# Designing an antibody Fv against a GspE N-terminal domain, one substitution at a time

The target is the type II secretion system protein GspE N-terminal domain-containing protein from an unclassified Candidatus Melainabacteria.

Target sequence: MTTKKYLLGEILISLGVLTEVQLNLALKKQEEMDAQGKEHKPIGQILLEHGFISPNDLIEAIKIQTKQKEPI

Starting antibody Fv, with H: for the heavy chain, L: for the light, each numbered sequentially: VH: QVQLQESGPGLVKPSQTLSLTCTVSAYITTDRFQMNWIRQHPGKGLEWIGYITSRGRTNYNPSLKSRVTISRDTSKNQFSLKLSSVTAADTAVYYCARLHQKTATLSWGQGTTLTVSS VL: DIQMTQSPSSLSASVGDRVTITCRASQNSPSYLAWYQQKPGKVPKPLIYSESNLVSGVPSRFSGSGSGTDFTLTISSLQPEDVATYFCHQDYGRLSTFGAGTKLELK

Predicted starting complex, target first:
């Protein structure tokens, strides 16, 4: 049995709604904000704000991620 | 590499529903498959119609959304486009195109011409 | 919605010329732009992804640059086989948008 946990961006890519290019752009933006001392913004919020995913895409990915934390 | 082949009736009358099929001739081994439908009007540029993912999630061009349905055949080797209430303005070459998720580039099928005429 | 304005709409150039084609987005967007080549009677093929990355197998005379709203495709030394229509492509707001194309011809 495995409890492998996938990051939210990986789940969104596996759903086919996000590209690796888009994820890397959002992660770069997050890193830049953190380096500037701004309040940390979760990657899902950046992806929504950039229009790379829909709210329904994010909800589905979060549901999948949450289920991965349950013991088998 | 993945090969894509569109097929359809070639000619459709106004007000009917256009139905096209994209057949994937190579093996699709991942769940992160996104198939796009794109059309090219005679002598004009490209218009994105919409996509469907391997898990059935769709997204459509807002200008076409009320008339478009993209679906996946249960065989996993075919994708369909339906466009209702067609007019002469829907005459175009229709392409299916696979999104490569690492590069965010499209790999295009051969295209199929659809003419809307009385 | 984002619109892509491509210029020039057509261009004539000689073999060996440096050719520059531009694409302008109506809104500032993340760096995520691709270039496609469509030769007469053929399907589009990708040339450049993420503004400046060359697709495998594409000749090194092709290059891309730009960010924000302004992007360019450059052919450093035009060859006869480069006669084609060139399209830019960008996804923004979950919508896929193409430029109207630039038709490149030999003088």
């Amino acid at each position: 049995m495995t409890t492998k946990k996938y990051l939210l961006g990986e789940i969104l890519i596996s759903l086919g709604v996000l590209t690796e290019v888009q994820l890397n752009l959002a992660l770069k933006k997050q890193e830049e904000m953190d380096a500037q001392g701004k309040e940390h913004k979760p990657i899902g919020q950046i992806l929504l704000e950039h229009g790379f995913i829909s709210p329904n895409d994010l909800i589905e990915a979060i549901k999948i991620q949450t289920k991965q934390k349950e013991p088998i | 590499q993945v090969q894509l082949q569109e097929s359809g009736p070639g000619l459709v009358k106004p007000s009917q529903t256009l139905s096209l099929t994209c057949t994937v001739s190579a093996y699709i081994t991942t769940d992160r498959f996104q198939m796009n439908w794109i059309r090219q009007h005679p002598g004009k540029g490209l218009e994105w119609i919409g996509y469907i993912t391997s898990r059935g999630r769709t997204n459509y061009n807002p200008s076409l959304k009320s008339r478009v349905t993209i679906s996946r055949d249960t065989s996993k080797n075919q994708f369909s486009l339906k466009l209702s209430s067609v007019t002469a303005a829907d005459t175009a070459v229709y392409y299916c195109a696979r999104l490569h998720q690492k590069t965010a580039t499209l790999s295009w099928g051969q295209g199929t011409t659809l003419t809307v005429s009385s | 919605d984002i619109q892509m304005t491509q210029s020039p709409s057509s261009l004539s150039a000689s073999v060996g010329d440096r050719v520059t084609i531009t694409c302008r987005a109506s809104q500032n967007s993340p760096s995520y732009l691709a270039w496609y080549q469509q030769k007469p009677g053929k399907v589009p093929k990708p040339l450049i992804y993420s503004e400046s990355n060359l697709v495998s197998g594409v000749p090194s005379r092709f290059s891309g640059s730009g960010s924000g709203t302004d992007f360019t495709l450059t052919i450093s030394s035009l060859q006869p086989e480069d006669v084609a229509t060139y399209f830019c492509h960008q996804d923004y707001g979950r919508l896929s948008t193409f430029g109207a194309g630039t038709k490149l011809e030999l003088k």

Every structure and binding effect described here is a computed prediction; nothing was measured.

## Round 1: leucine in place of H:Arg32, lysine in place of L:Tyr32

The starting design was the first incumbent. H:Arg32, in CDR-H1, packed against the target's Ile13. L:Tyr32, in CDR-L1, packed against the target's Val21.

The pair ranked lower than the incumbent, which stayed in place. The variant's placement was too uncertain to read new contacts. One plausible factor is that lysine put a charge where an aromatic ring had met a greasy valine, but the two substitutions were not separated.

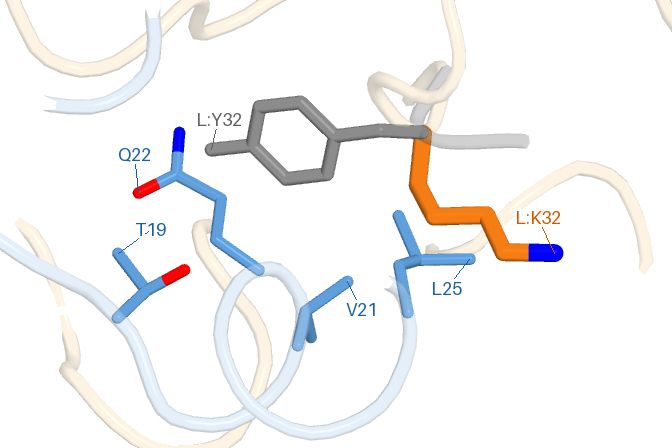
Lysine in place of L:Tyr32, with the old side chain gray, the new one orange and the target's Thr19, Val21, Gln22 and Leu25 blue. These views use one predicted model apiece and draw its polar contacts as dashes; only those that persist from model to model count as bonds in the text.

## Round 2: glutamate in place of H:Asp31, phenylalanine in place of H:Leu99

H:Asp31, in CDR-H1, only grazed the target's Ser14. H:Leu99, in CDR-H3, packed against the target's Thr19. The first substitution kept the negative charge and lengthened the side chain; the second swapped a branched side chain for a bulkier aromatic one.

This variant fell far below the incumbent, so neither change was kept. Its pose could not be trusted, and no contacts explain the drop. Phenylalanine's extra bulk beside Thr19 is a possible cause.

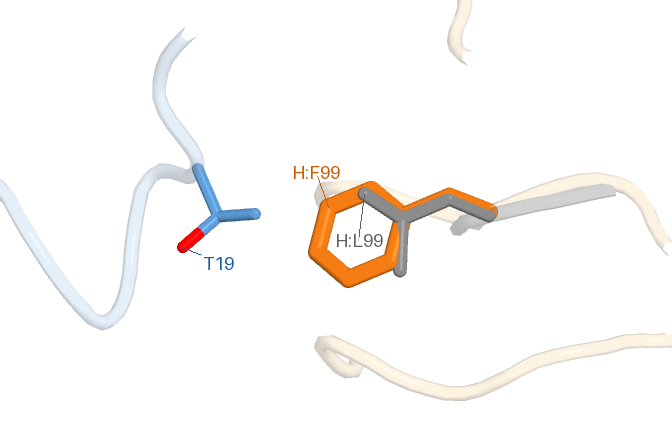
Phenylalanine in place of H:Leu99, laid onto the earlier design's pose near the target's Thr19.

## Round 3: glutamine in place of H:Ala104, histidine in place of L:Pro30

H:Ala104, in CDR-H3, packed against the target's Thr19 and Val21. L:Pro30, in CDR-L1, packed against His50 and Phe52 of the target.

The incumbent held its place by a wide margin. With no dependable pose for the variant, the reason stays open, though glutamine is much larger and more polar than alanine and may have suited the space beside Val21 poorly.

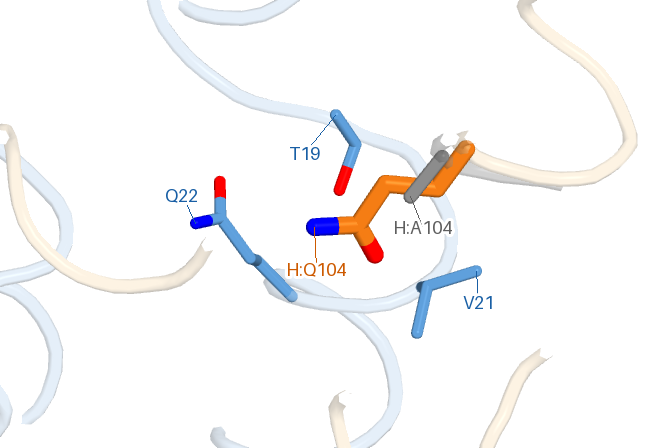
Glutamine in place of H:Ala104, laid onto the earlier design's pose near the target's Thr19, Val21 and Gln22.

## Round 4: tyrosine in place of L:Ser31, tyrosine in place of L:Arg94

L:Ser31, in CDR-L1, made only slight contact with the target's Leu25. L:Arg94, in CDR-L3, did more: its backbone hydrogen bonded with the backbone of Gly51, and it packed against Ile53 and Ser54.

Two added tyrosines ranked far lower, and the starting design remained the incumbent. The model did not settle on a reliable arrangement. Losing arginine's positive charge near the target's Asp57 may have mattered, but the paired changes cannot be told apart.

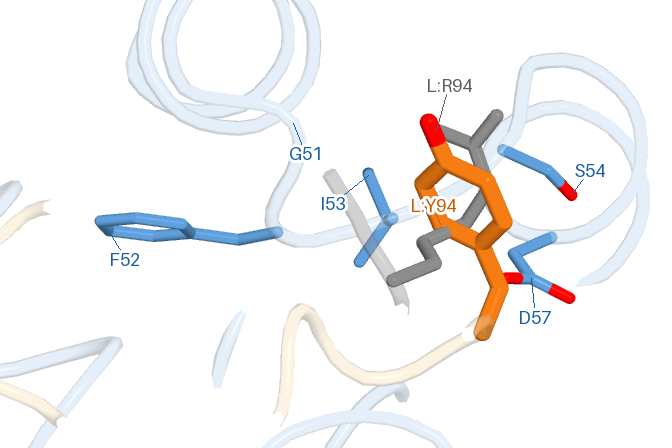
Tyrosine in place of L:Arg94, near the target's Gly51, Phe52, Ile53, Ser54 and Asp57.

## Round 5: alanine in place of H:Thr53, alanine in place of H:Ser54

These neighbors sit in CDR-H2. H:Thr53 packed against the target's Gly16, while H:Ser54 had no steady contact with the target.

The double alanine ranked far higher and became the new incumbent, carrying both substitutions forward. H:Ala53 still packed on Gly16, and H:Ala54 now packed against Leu15 and paired with it backbone to backbone. Nearby, H:Arg55 gained a salt bridge with Glu60 and packing on Ile64, and H:Arg57 packed on Leu15; H:Arg32 lost its contact with Ile13. The smaller side chains probably let this loop sit closer to the target.

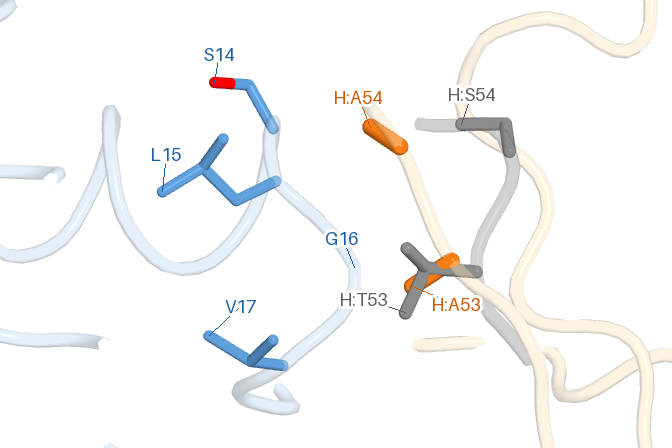
Alanines in place of H:Thr53 and H:Ser54, near the target's Ser14, Leu15, Gly16 and Val17.

## Round 6: valine in place of L:Pro30, lysine in place of L:Arg94

L:Pro30 still packed against the target's His50 and Phe52. L:Arg94 kept its backbone pairing with Gly51 and packed against Phe52, Ile53 and Ser54.

Compared with the new incumbent, this pair ranked lower and was dropped. L:Val30 had no steady contact. L:Lys94 kept the backbone pairing and formed a salt bridge with Asp57, but lost the packing. H:Arg57 also lost its packing on Leu15 and its hydrogen bond to Asn56. The new salt bridge apparently did not make up for the lost contacts.

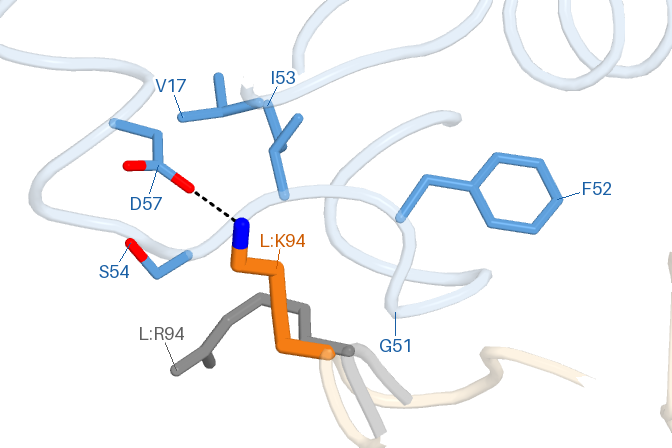
Lysine in place of L:Arg94, near the target's Val17, Gly51, Phe52, Ile53, Ser54 and Asp57.

## Round 7: leucine in place of H:Arg57, serine in place of H:Ala104

H:Arg57, in CDR-H2, was busy: it packed against the target's Leu15, Val17, Asn56, Asp57 and Glu60, hydrogen bonded to Asn56 and made a salt bridge with Asp57. H:Ala104 packed on Thr19 and Val21.

Despite giving up that charge, the variant ranked higher, and both substitutions passed into a new incumbent. H:Leu57 kept its packing on Leu15, Val17 and Glu60. H:Ser104 packed on Thr19 and hydrogen bonded to it, while L:Tyr32 gained a hydrogen bond to Gln22. A small polar side chain beside Thr19 may have helped, but the pair does not show which change mattered.

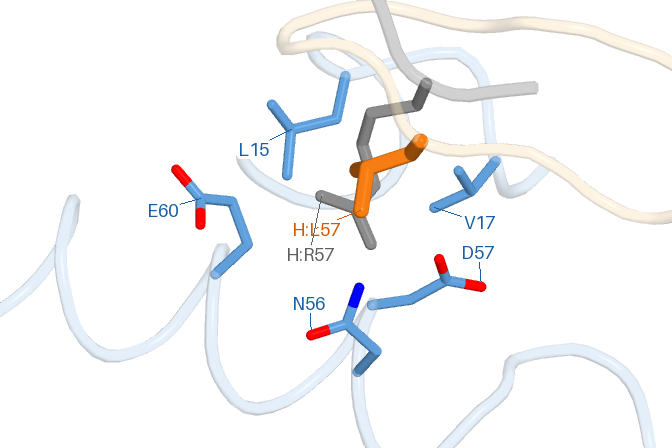
Leucine in place of H:Arg57, near the target's Leu15, Val17, Asn56, Asp57 and Glu60.

## Round 8: tyrosine in place of H:Arg55, glutamate in place of H:Gln101

H:Arg55, in CDR-H2, packed against the target's Leu15, Glu60 and Ile64 and made a salt bridge with Glu60. H:Gln101, in CDR-H3, paired backbone to backbone with Glu20; its side chain hydrogen bonded to the backbone of Ile13 and Leu18 and packed on Ile13 and Thr19.

The incumbent stayed ahead of this variant. H:Tyr55 kept the packing but not the salt bridge. H:Glu101 kept the backbone pairing and Ile13 packing but lost its side chain's hydrogen bonds. New hydrogen bonds from H:Arg32 to Ser14 did not offset this. Tyrosine's lack of positive charge opposite Glu60 is a likely part of the cost.

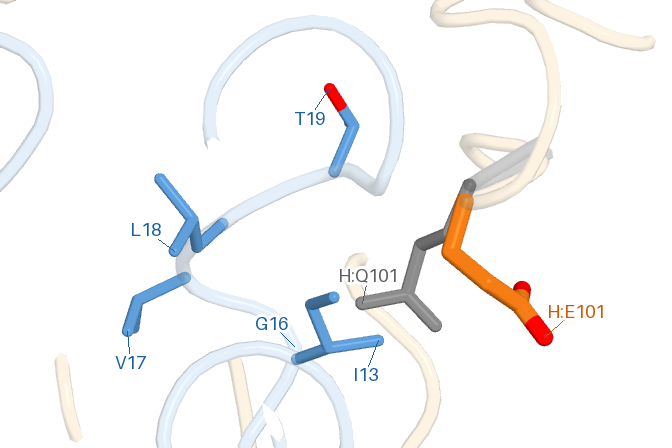
Glutamate in place of H:Gln101, near the target's Ile13, Gly16, Val17, Leu18 and Thr19.

## Round 9: phenylalanine in place of H:Tyr51, isoleucine in place of H:Arg55

H:Tyr51, in CDR-H2, lightly touched the target's Val17 and Asp57. H:Arg55 held the same packing and salt bridge as before.

A far lower ranking followed, and neither change was adopted. H:Phe51 still grazed Val17. H:Ile55 packed on Leu15 and Glu60 but lost Ile64 and the salt bridge, and contacts from H:Gln101 and H:Lys102 thinned as well. Isoleucine, being uncharged, cannot answer Glu60 as arginine does, which probably contributed.

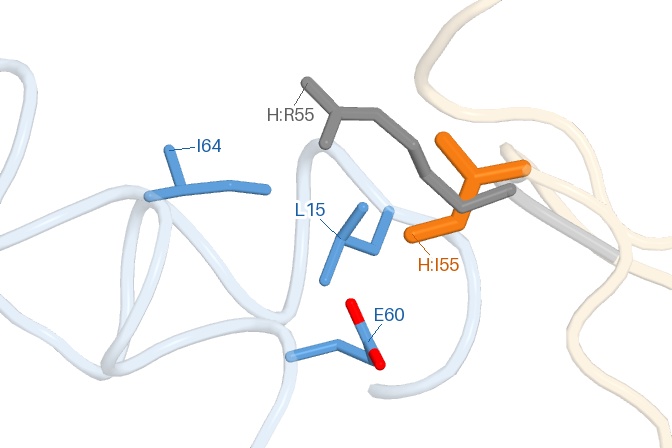
Isoleucine in place of H:Arg55, near the target's Leu15, Glu60 and Ile64.

## Round 10: asparagine in place of H:Arg32, glutamine in place of H:Ala53

H:Arg32 now packed against the target's Ser14, and H:Ala53 against Gly16.

The variant ranked far below the incumbent, and its predicted pose shifted. H:Asn32 packed on Gly16, while H:Gln53 packed on Val17 and hydrogen bonded to its backbone. The cost lay elsewhere: H:Gln34 lost its hydrogen bond to the Gly16 backbone, and H:Ala54 lost its contacts with Leu15. Glutamine's larger side chain may have pushed the loop out of place.

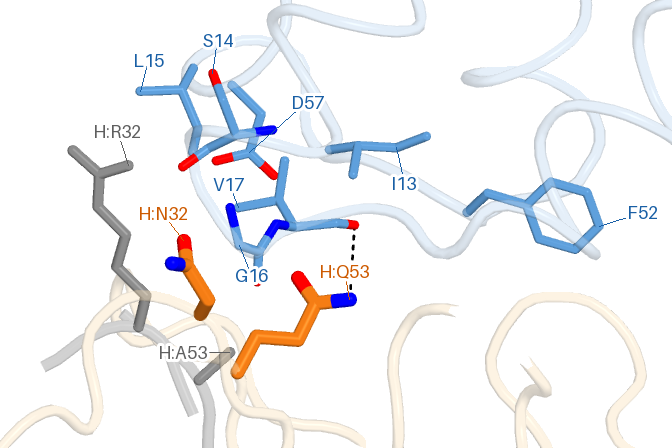
Asparagine in place of H:Arg32 and glutamine in place of H:Ala53, with the old binder laid onto the new pose and the target's Ser14, Gly16 and Val17 among the residues drawn.

## Round 11: arginine in place of H:Leu57, isoleucine in place of L:Tyr32

H:Leu57 packed against the target's Leu15, Val17 and Glu60. L:Tyr32 packed against Val21, Gln22, Leu25 and Phe52, with a hydrogen bond to Gln22.

This one finished level with the incumbent, which was retained. H:Arg57 regained its salt bridge with Asp57 and hydrogen bonds to Asn56, but L:Arg94 lost its own salt bridge with Asp57. L:Ile32 kept only the packing on Val21 and Gln22. Gains and losses may roughly have canceled.

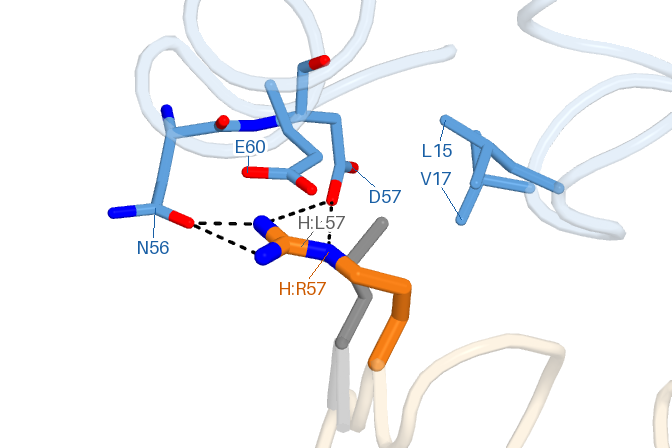
Arginine in place of H:Leu57, near the target's Leu15, Val17, Asn56, Asp57 and Glu60.

## Round 12: lysine in place of H:Arg32, phenylalanine in place of H:Arg55

H:Arg32 packed on the target's Ser14. H:Arg55 packed on Leu15, Glu60 and Ile64, with its salt bridge to Glu60.

Far lower again, the variant left the incumbent unchanged. No trustworthy pose emerged, so the contacts cannot explain the result directly. Losing the positive charge opposite Glu60 is a reasonable suspect.

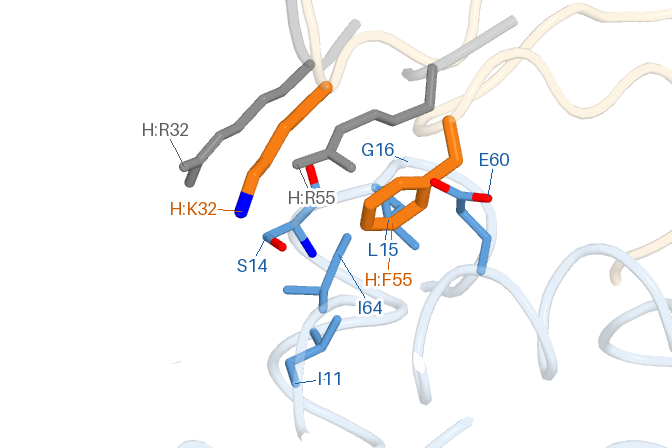
Phenylalanine in place of H:Arg55 and lysine in place of H:Arg32, laid onto the earlier design's pose, with the target's Ser14, Leu15, Glu60 and Ile64 among the residues drawn.

## Round 13: leucine in place of H:Gln34, serine in place of H:Lys102

H:Gln34, in CDR-H1, hydrogen bonded through its side chain to the backbone of the target's Gly16. H:Lys102, in CDR-H3, packed on Glu20.

Neither substitution was kept: together they ranked far lower. The pose shifted, leaving H:Leu34 and H:Ser102 with only slight contacts. H:Arg32 gained a salt bridge with Glu20, but H:Ala53 and H:Ala54 lost their holds on Gly16 and Leu15. Leucine's nonpolar side chain cannot replace glutamine's hydrogen bond, a likely part of the loss.

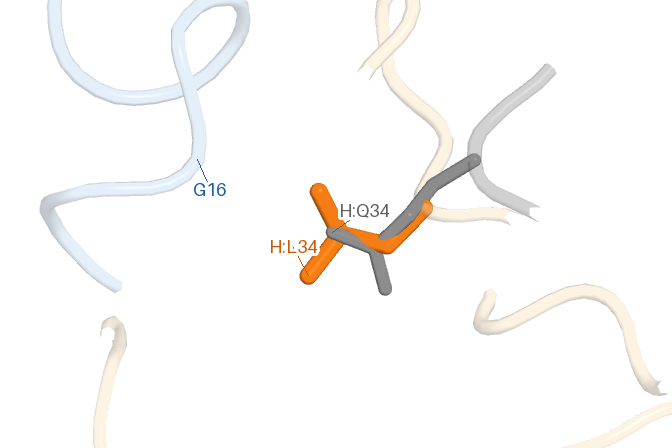
Leucine in place of H:Gln34, with the old binder laid onto the new pose, near the target's Gly16.

## Round 14: phenylalanine in place of H:Gln101, threonine in place of L:Arg94

H:Gln101 still made its side-chain hydrogen bonds to the backbone of the target's Ile13 and Leu18, alongside its backbone pairing with Glu20. L:Arg94 packed on Gly51, Ile53 and Ser54 and made a salt bridge with Asp57.

The swap ranked far lower, so the incumbent continued. H:Phe101 packed on Gly16, Leu18 and Thr19, but its hydrogen bonds were gone; L:Thr94 packed on Gly51 and Phe52 without the salt bridge. The pose shifted, and contacts from H:Gln34, H:Ala53 and H:Ala54 were lost. More aromatic packing seemingly could not replace the lost polar contacts.

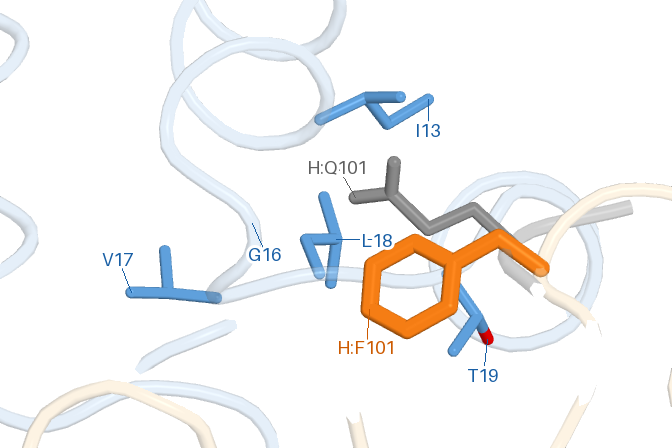
Phenylalanine in place of H:Gln101, near the target's Ile13, Gly16, Val17, Leu18 and Thr19.

## Round 15: tyrosine in place of H:Arg55, leucine in place of L:Arg94

Both arginines made salt bridges in the incumbent, H:Arg55 with the target's Glu60 and L:Arg94 with Asp57.

Replacing them together ranked far lower, and both arginines stayed. The variant's pose was too unsure to interpret, but the loss of two positive charges facing two acidic residues offers a simple possible reason.

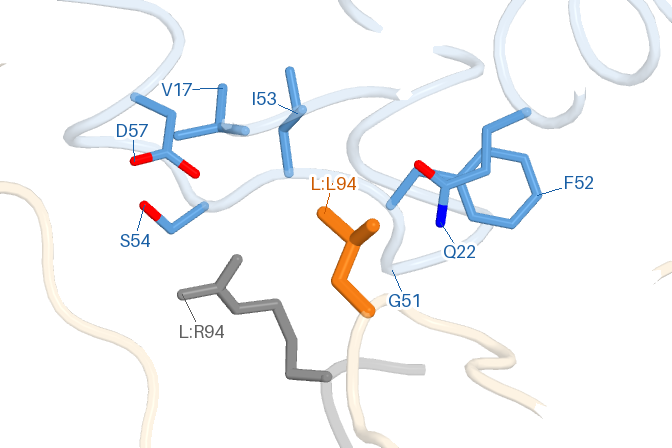
Leucine in place of L:Arg94, laid onto the earlier design's pose, with the target's Gly51, Ile53, Ser54 and Asp57 among the residues drawn.

## Round 16: lysine in place of H:Tyr51, proline in place of H:Ala54

H:Tyr51 grazed the target's Val17 and Asp57. H:Ala54 packed on Leu15 and paired with it backbone to backbone.

The variant ranked lower and was set aside. In a shifted pose, H:Lys51 barely met Gln22, and H:Pro54 packed on Gly16 and Val17 without the backbone pairing. H:Gln34 found new hydrogen bonds to Gln22 and the Val17 backbone, but lost the one to Gly16. Proline is more rigid than alanine, which may not suit a position that pairs through its backbone.

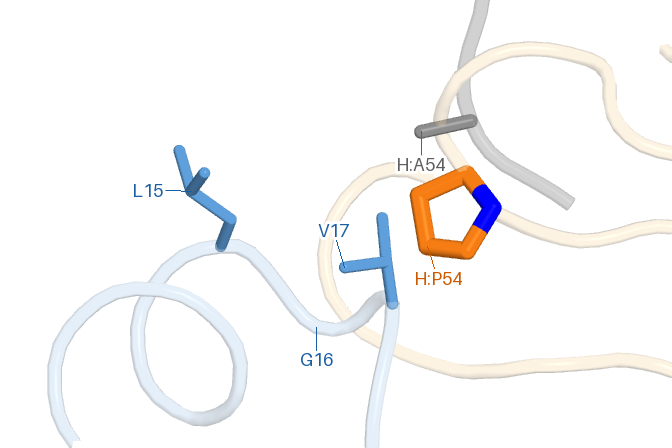
Proline in place of H:Ala54, with the old binder laid onto the new pose, near the target's Leu15, Gly16 and Val17.

## The final design

The overall best was the incumbent from round 7. It ranked far higher than the start and differs from it by four substitutions: alanine in place of H:Thr53 and of H:Ser54, leucine in place of H:Arg57, and serine in place of H:Ala104. Confidence in its predicted interface is moderate.

Final design: VH: QVQLQESGPGLVKPSQTLSLTCTVSAYITTDRFQMNWIRQHPGKGLEWIGYIAARGLTNYNPSLKSRVTISRDTSKNQFSLKLSSVTAADTAVYYCARLHQKTSTLSWGQGTTLTVSS VL: DIQMTQSPSSLSASVGDRVTITCRASQNSPSYLAWYQQKPGKVPKPLIYSESNLVSGVPSRFSGSGSGTDFTLTISSLQPEDVATYFCHQDYGRLSTFGAGTKLELK

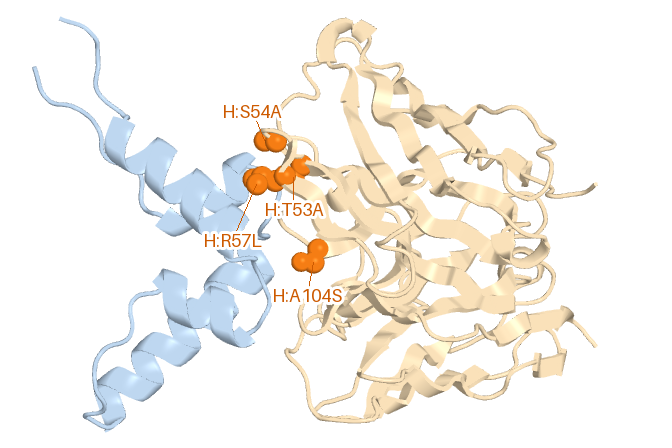
The whole final complex, with the target pale blue, the binder pale orange and the side chains that differ from the start shown as orange spheres.

## What this target wants from a binder

The predictions favor a compact CDR-H2 against the target's Leu15 and Gly16. Alanines at H:53 and H:54 came with the largest gain, while glutamine at H:53 and proline at H:54 each appeared in lower-ranked pairs. Next to them, arginine at H:55 looks valuable for its salt bridge with Glu60: tyrosine, isoleucine and phenylalanine all ranked lower there, though always alongside another change. H:57 seems more forgiving, since leucine and arginine both appeared in designs of similar rank.

In CDR-H1 and CDR-H3, the predictions favor keeping glutamine at H:34 and H:101, whose side chains hydrogen bond to the target's backbone. Arginine at H:32 also outranked every pair that replaced it. At H:104, beside Thr19, a small side chain is favored: serine was in a winning pair, and the bulkier glutamine in a losing one.

On the light chain, arginine at L:94 is the favored choice, with packing along Gly51, Ile53 and Ser54 and a salt bridge to Asp57. Lysine kept a charge there and still ranked lower, in a pair. L:32 faces Val21 and Gln22, where tyrosine or isoleucine seems acceptable and lysine less so.

What to avoid, on this evidence, is bulk in the H:53 and H:54 loop and the loss of positive charge opposite Glu60 and Asp57. Because every round changed two residues, these remain leanings to test one position at a time.